Designing a nanobody against the phosphocarrier protein HPr

The target, the phosphocarrier protein HPr from Clostridia: MTETINVANIDKVHKNPIAELVQTACQFESHIDISSEGKNINAKSLMGIMAFGLRDGMSVTISAEGNDADKAVETIKKFLIGE

The starting nanobody, numbered sequentially along its chain: QVQLVESGGGLVQPGGSLRLSCAASRSISDLNLMGWYRQAPGKERESVASHLILGLEFYADSVKGRFTISRDNAKNTVYLQMNSLKPEDTAVYYCTTISMDGSTRSWGQGTQVTVSS

Folding the sequences together gives this model.
């Protein structure tokens, strides 16, 4: 399951977006990658997300593989677009 | 691999309390997340509470204010204090960990919690 989105309102909607994203990703059994600008990281890696450099307007591709991959991509998408 | 041993489950009356423990076979400072899931009969496994390495905590809405997660790094143990228990809290409770790089998830065998008169 793969979707590409533009990051929006990341700091306005989320008090601690890095930690909240990692915790959200960790709720799912699926493997989840996010990629942008030649970087590809495991969404469940706190250090990876910290180094990823999330910012509004960034084009990010979300991919997941596993039993809950559709839910995982949908939830991560909503997080990153500020919903 | 990390071996996880849960304890503290049992039968309790509504309104009662239980404290679950999960002992890890190695240092939990090497873990990104350590937490609790539960699965009731006929339902999907759901996250209950989690403790991230940086001290962040997550609680499911259904348990906020009633359950408290804590950890003891010296004992490689995470705890779940469950207060004001309700019949809908009845489930097998699983301890889980995620490795620092996010690539490996481990599960315990589970401990039964039953809330009934």
């Amino acid at each position: 399951m793969t979707e590409t989105i533009n990051v929006a309102n990341i700091d306005k909607v989320h008090k601690n977006p890095i930690a909240e994203l990692v915790q959200t990703a960790c709720q799912f059994e699926s493997h989840i990658d996010i990629s942008s600008e030649g970087k590809n990281i495991n969404a469940k890696s706190l250090m990876g997300i910290m180094a990823f450099g999330l910012r509004d307007g960034m084009s990010v591709t979300i991919s997941a593989e596993g039993n809950d991959a559709d839910k995982a991509v949908e939830t991560i998408k909503k997080f990153l677009i500020g919903e | 691999q990390v071996q996880l041993v849960e304890s503290g489950g049992g039968l309790v009356q509504p309104g009662g309390s239980l404290r679950l423990s999960c002992a890890a076979s190695r240092s939990i400072s090497d873990l990104n997340l350590m937490g609790w899931y539960r699965q009731a009969p006929g339902k999907e496994r759901e996250s209950v509470a989690s403790h991230l390495i940086l001290g962040l905590e997550f609680y499911a809405d259904s348990v906020k204010g009633r359950f408290t997660i804590s950890r003891d790094n010296a004992k490689n143990t995470v705890y779940l204090q469950m207060n004001s228990l309700k019949p809908e809290d009845t489930a097998v409770y699983y301890c889980t960990t995620i490795s620092m790089d996010g690539s490996t998830r481990s599960w315990g065998q589970g401990t039964q919690v039953t809330v009934s008169s």

All structures and outcomes here are computed predictions, and no binding has been measured.

Relative to the starting design, M100E/S103D seems to leave predicted complex formation about the same. Both swaps put negative charge into CDR3, the binder's third antigen-binding loop. The nanobody has no reliable placement on the target before or after, so there are no contacts to compare, and the start remains the running best.

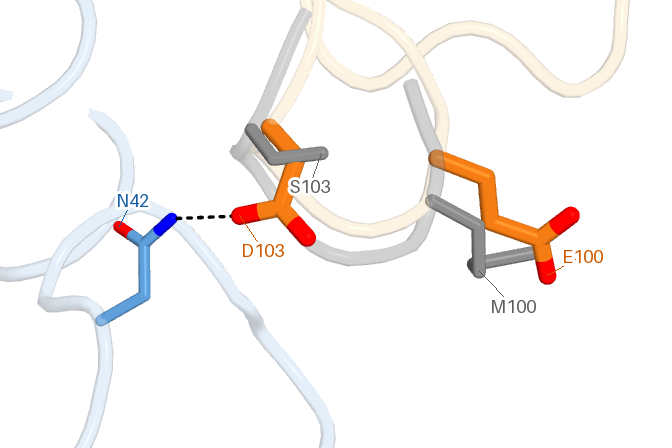
The binder's S103D and M100E are shown with target N42, with old side chains in gray, new ones in orange and target residues in blue. Each close-up shows one of several predicted models, with close polar atoms joined by dashes; some don't hold up in repeat predictions, and the text doesn't count them.

Under L33N/F58R, the interface is expected to become neither stronger nor weaker. A hydrophobic leucine in CDR1 becomes a polar amide, and an aromatic ring in CDR2 becomes a positive charge. The binding mode stays unresolved, and neither swap is kept.

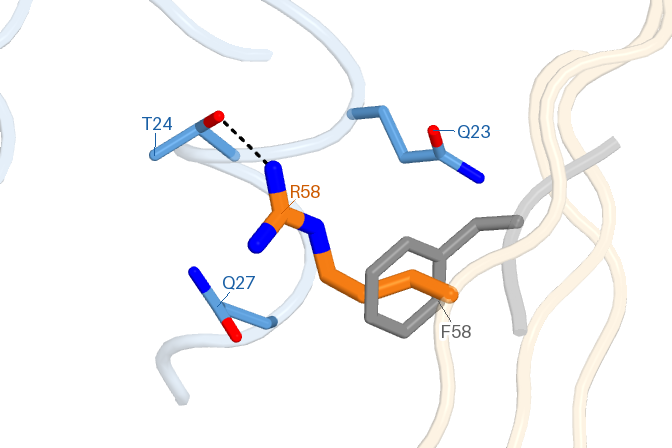
The binder's F58R is shown with target Q23, T24 and Q27.

M100E alone has no appreciable effect on predicted binding. Trading methionine for glutamate in CDR3 is not enough to settle the nanobody on the target, so the running best is unchanged.

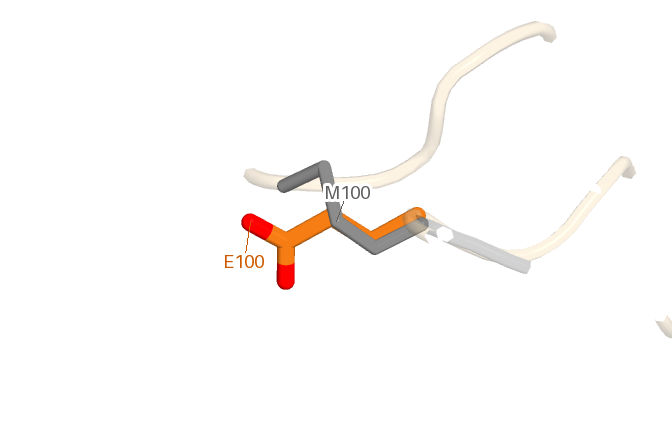
The binder's M100E is shown, with no target residue near enough to draw.

Relative to the running best, I53L seems to leave modelled complex formation unaffected. This CDR2 swap preserves size and hydrophobicity but moves the side chain's branch away from the backbone. The isoleucine has no dependable placement, whereas the leucine grazes target L46 and M47. So light a touch brings no evident gain, and the swap is set aside.

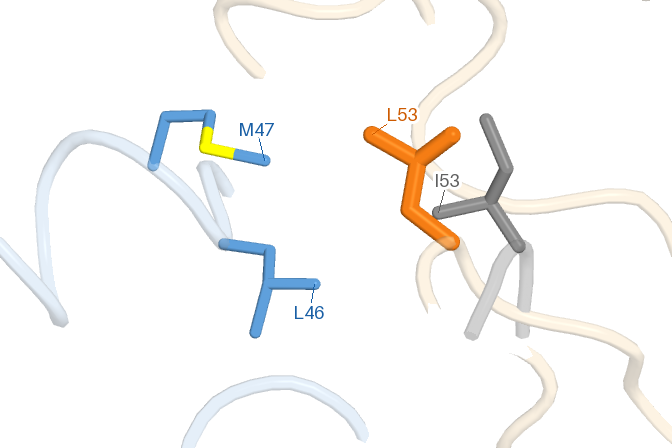
The binder's I53L is shown with target L46 and M47.

Under I98F/G102K, the interface is predicted to become weaker. CDR3 gains an aromatic ring and exchanges a flexible glycine for a long, charged lysine. Neither version docks convincingly, so contacts cannot explain the loss. The pair is dropped.

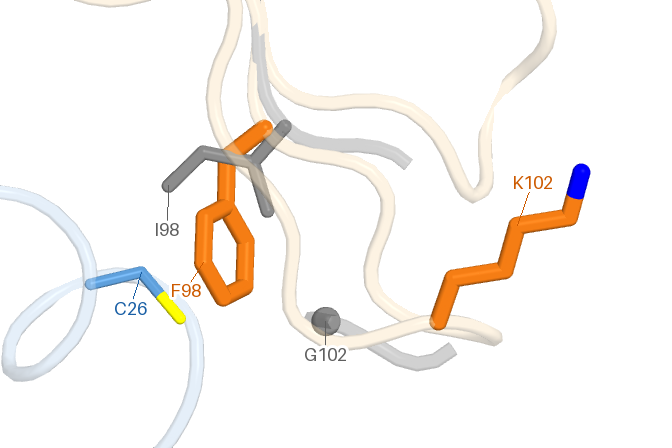
I98F and G102K are shown near target C26, with the old binder laid onto the new pose.

L52S/E57T makes little difference to predicted binding. Small hydroxyl side chains replace a leucine and a glutamate in CDR2, but the nanobody's position is still uncertain. The start remains the running best.

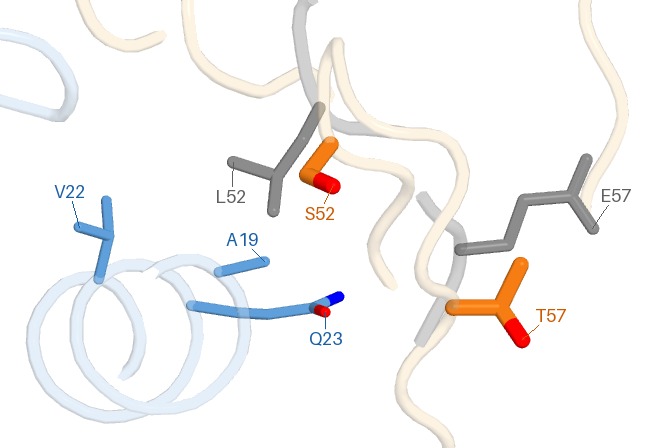
The binder's L52S and E57T are shown with target A19, V22 and Q23.

Relative to the running best, L56F/G102W seems to disfavor complex formation in the model. It adds large aromatic side chains to CDR2 and CDR3 without producing a trustworthy pose, which leaves the cause of the decline unknown. Both swaps are discarded.

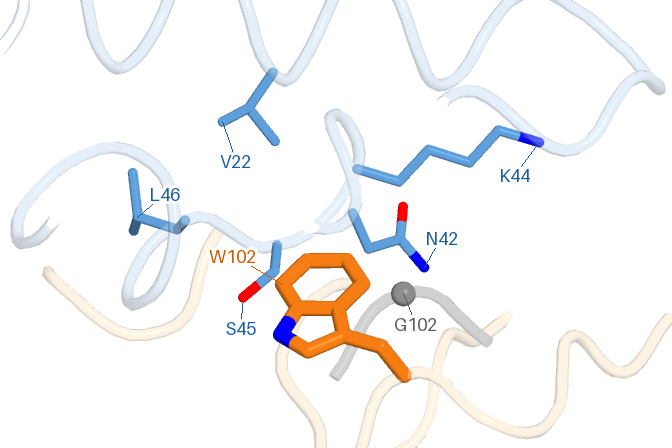
The binder's G102W is shown with target V22, N42, K44, S45 and L46.

Under N32S/I53L/M100E, the predicted interface becomes far stronger, and this design is the new running best. A defined pose replaces the uncertain one. In CDR1, S32 hydrogen-bonds to the backbone of target K44 and L46. In CDR2, L53 rests against target M47, a natural hydrophobic pairing. In CDR3, E100 uses its backbone to hydrogen-bond to target S45.

Recall that I53L and M100E each change little alone. That points toward N32S, whose short hydroxyl side chain may fit closely against the target backbone. It is not tested by itself, however, so the gain belongs to the combination, and all three swaps carry forward.

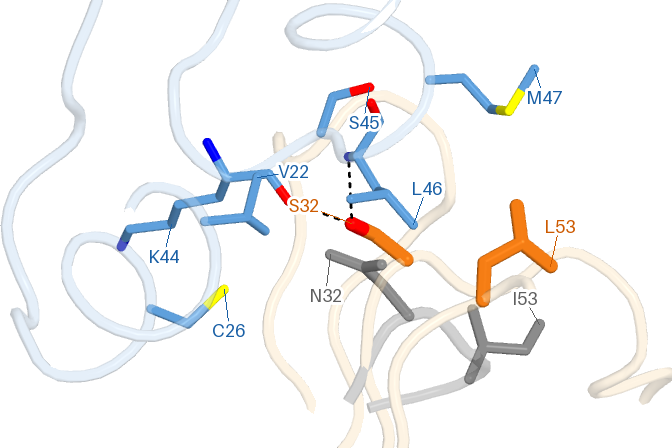
The binder's N32S and I53L are shown with target V22, C26 and K44 through M47.

E100Y/G102Y/R105F greatly weakens predicted binding. In the running best, the backbones of these CDR3 residues E100 and G102 hydrogen-bond to target S45 and N42, respectively. Binder R105 bonds to the backbone of target C26, although it also lies near the like charge of target K44. With aromatics at all three positions, the defined pose disappears. Any relief of repulsion is probably outweighed by added bulk or lost hydrogen bonds, and the swaps are rejected.

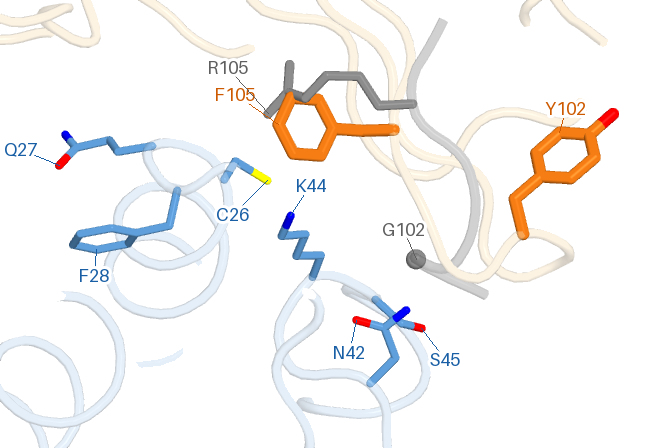
The binder's R105F and G102Y are shown with target C26, Q27, F28, N42, K44 and S45.

Relative to the running best, S32A/F58I seems to strongly disfavor predicted complex formation. Alanine lacks the hydroxyl with which CDR1's S32 can bond to the backbone of target K44 and L46. Isoleucine lacks the flat ring that CDR2's F58 lays across target A19, E20 and Q23. Either loss could explain why the nanobody no longer docks reliably, and neither swap is kept.

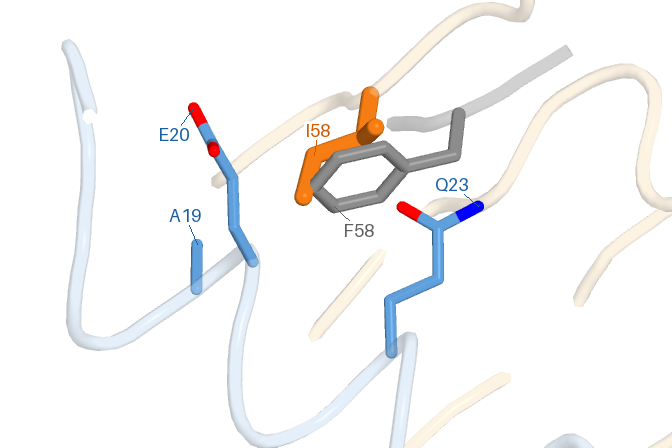
The binder's F58I is shown with target A19, E20 and Q23.

Under S50D/L53I/S103I, the interface is expected to become much weaker. Beforehand, CDR2's S50 hydrogen-bonds to target Q23, its neighbor L53 leans on target M47, and CDR3's S103 just brushes target N42. Afterward the pose is uncertain. A charge at binder position 50 may be costly to bury, or isoleucine may fit poorly at 53, but this round cannot separate the causes. The running best stands.

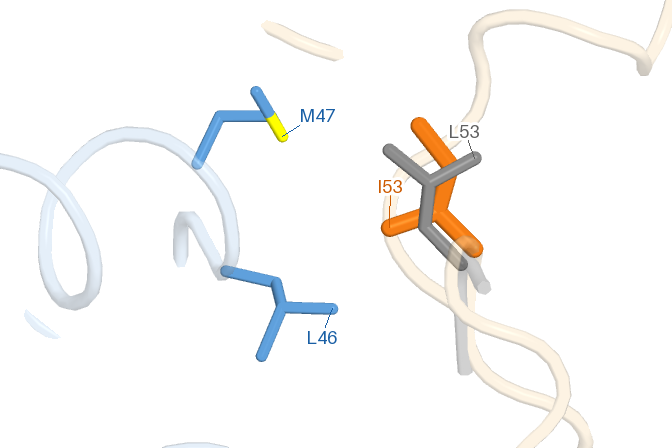
L53I is shown near target L46 and M47, with the variant laid onto the earlier design's pose.

F58N/E100T/R105L sharply weakens modelled binding. CDR2 loses the ring that covers target A19, E20 and Q23, and CDR3 loses the arginine that reaches the backbone of target C26. The branched threonine might also disturb the loop's backbone bond to target S45. No dependable pose survives, and the variant is dropped. Replacing binder F58 or R105 has now accompanied large losses twice each, though always alongside other swaps.

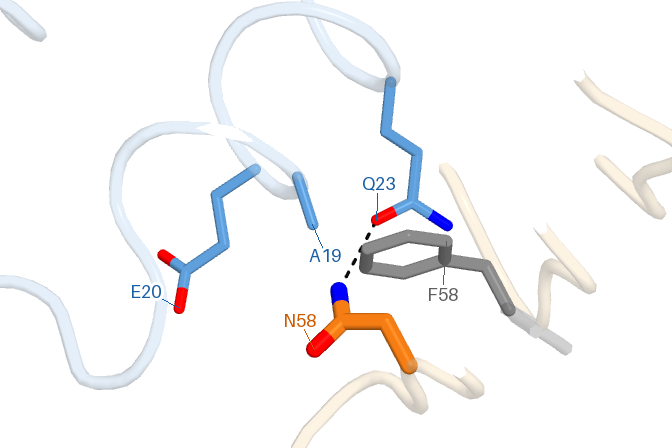
The binder's F58N is shown with target A19, E20 and Q23.

Relative to the running best, S32N/L33Y/S103D is predicted to strongly disfavor complex formation. This time there is a pose to examine. In CDR1, N32 keeps the backbone bond to target K44 but loses that to L46, while Y33 contacts target Q23 as well as the C26 that leucine touches. In CDR3, D103 turns a faint contact with target N42 into a hydrogen bond.

The effects spread. Binder Y37 shifts its hydrogen bond to the backbone of target Q27, binder L52 moves from target V22 to Q23, and binder L53 leaves target M47. The larger CDR1 side chains plausibly push the nanobody out of its close fit. Notice that new contacts need not mean a better interface. None of these swaps is retained.

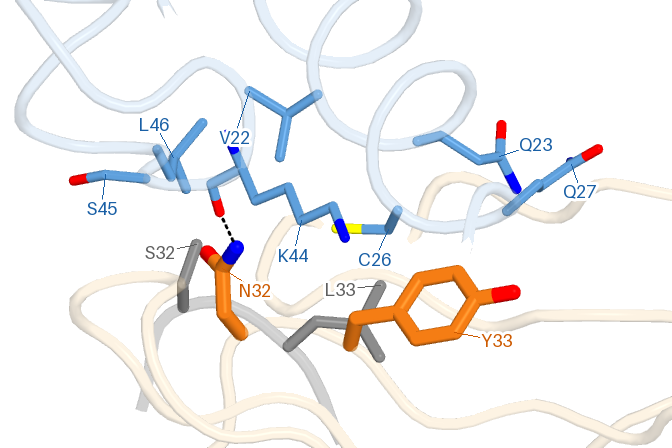
The binder's S32N and L33Y are shown with target V22, Q23, C26, Q27 and K44 through L46.

Under L33A/M34V, the modelled interface becomes stronger, and both CDR1 swaps join the running best. Binder L33 lies against target C26, whereas A33 makes no persistent contact, and position 34 makes none as either methionine or valine. Binder I98 also loses its contact with target C26. The contacts therefore do not explain the gain. Smaller side chains may let the loop settle more comfortably, but neither swap can be credited alone.

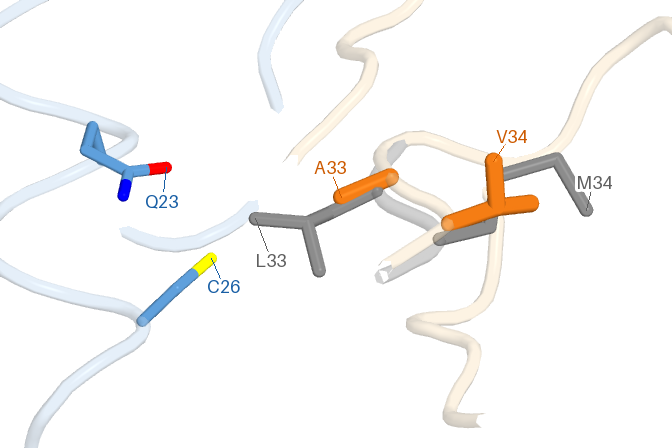
The binder's L33A and M34V are shown with target Q23 and C26.

E100Q has essentially no effect on predicted binding. Glutamine removes the charge at this CDR3 position while keeping a similar shape, and the backbone hydrogen bond to target S45 persists. The negative charge thus appears dispensable, as one might expect for a contact made by the main chain. The running best keeps E100.

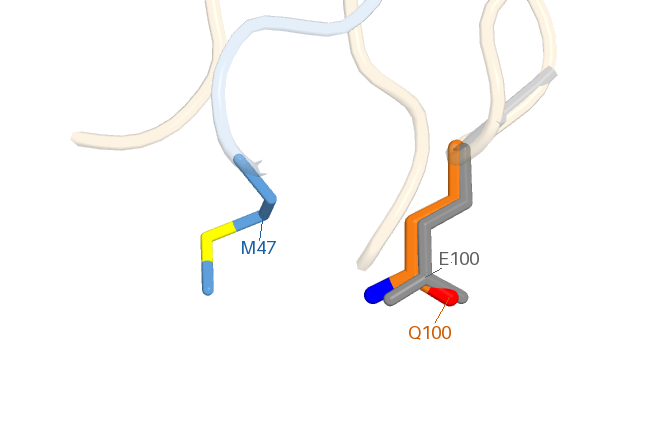
The binder's E100Q is shown with target M47.

Relative to the running best, S50L seems to leave computed complex formation unaffected. This CDR2 position gives up its hydrogen bond to target Q23 and instead nestles against target Q23 and C26, while binder I98 gains contact with target K44. The added packing may roughly repay the lost bond. Serine stays.

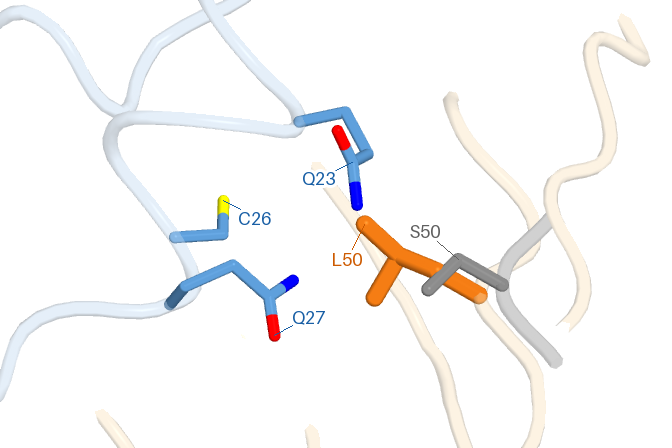
The binder's S50L is shown with target Q23, C26 and Q27.

Under L56A, the interface is predicted to become stronger, and the swap enters the running best. In CDR2, leucine presses against target A19, whereas alanine only skims target N16 and A19. Reduced contact does not itself explain a gain. One possibility is that leucine crowds the target helix and alanine lets the rest of the loop sit better.

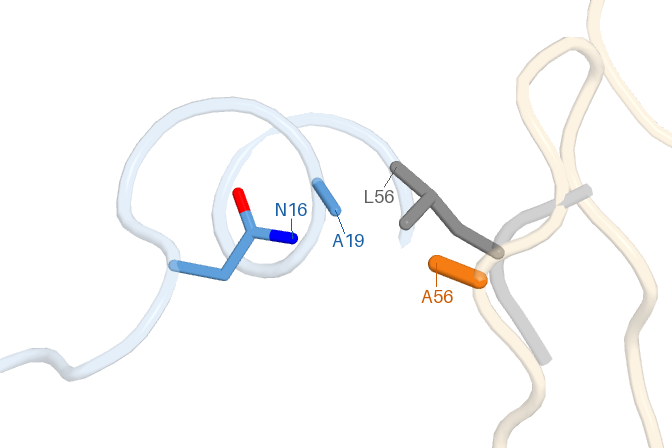
The binder's L56A is shown with target N16 and A19.

The best design overall carries N32S/L33A/M34V/I53L/L56A/M100E. It is predicted to bind far better than the start, with a confidently modelled interface.

Its sequence is: QVQLVESGGGLVQPGGSLRLSCAASRSISDLSAVGWYRQAPGKERESVASHLLLGAEFYADSVKGRFTISRDNAKNTVYLQMNSLKPEDTAVYYCTTISEDGSTRSWGQGTQVTVSS

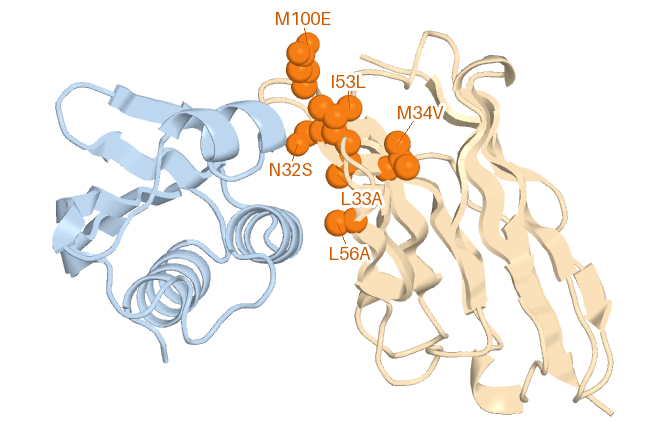
The whole final complex is shown with the target in pale blue, the binder in pale orange and the side chains that differ from the start as orange spheres.

The predictions favor a binder that combines close hydrogen bonding with hydrophobic packing on the target's helices. At binder position 32 they favor a small hydroxyl side chain that reaches the backbone of target K44 and L46. In CDR2, leucines cover the nonpolar surface: L52 meets target A19, V22 and L46, L53 meets target L46 and M47, and L54 meets target L46 and M50. An aromatic ring at binder position 58 appears to suit target A19, E20 and Q23.

Around these, the binder's framework residues Y37 and S47 hydrogen-bond to target Q27, and binder S50 to target Q23, although leucine serves about equally at 50. In CDR3, I98 lies against target C26 again in the final model, and R105 bonds to that residue's backbone. Binder positions 100 and 102 reach target S45 and N42 through their own backbones, with glutamate or glutamine acceptable at 100 and glycine retained at 102. Binder Y37, S47 and L54 are never varied, so their roles rest on the modelled contacts alone.

The predictions also favor trimming the binder, with alanine at 56 and the alanine and valine pair at 33 and 34. They disfavor combinations that enlarge positions 32 and 33, put bulky residues at 102, or remove S32, F58 or R105, bearing in mind that each of these warnings comes from swaps made together.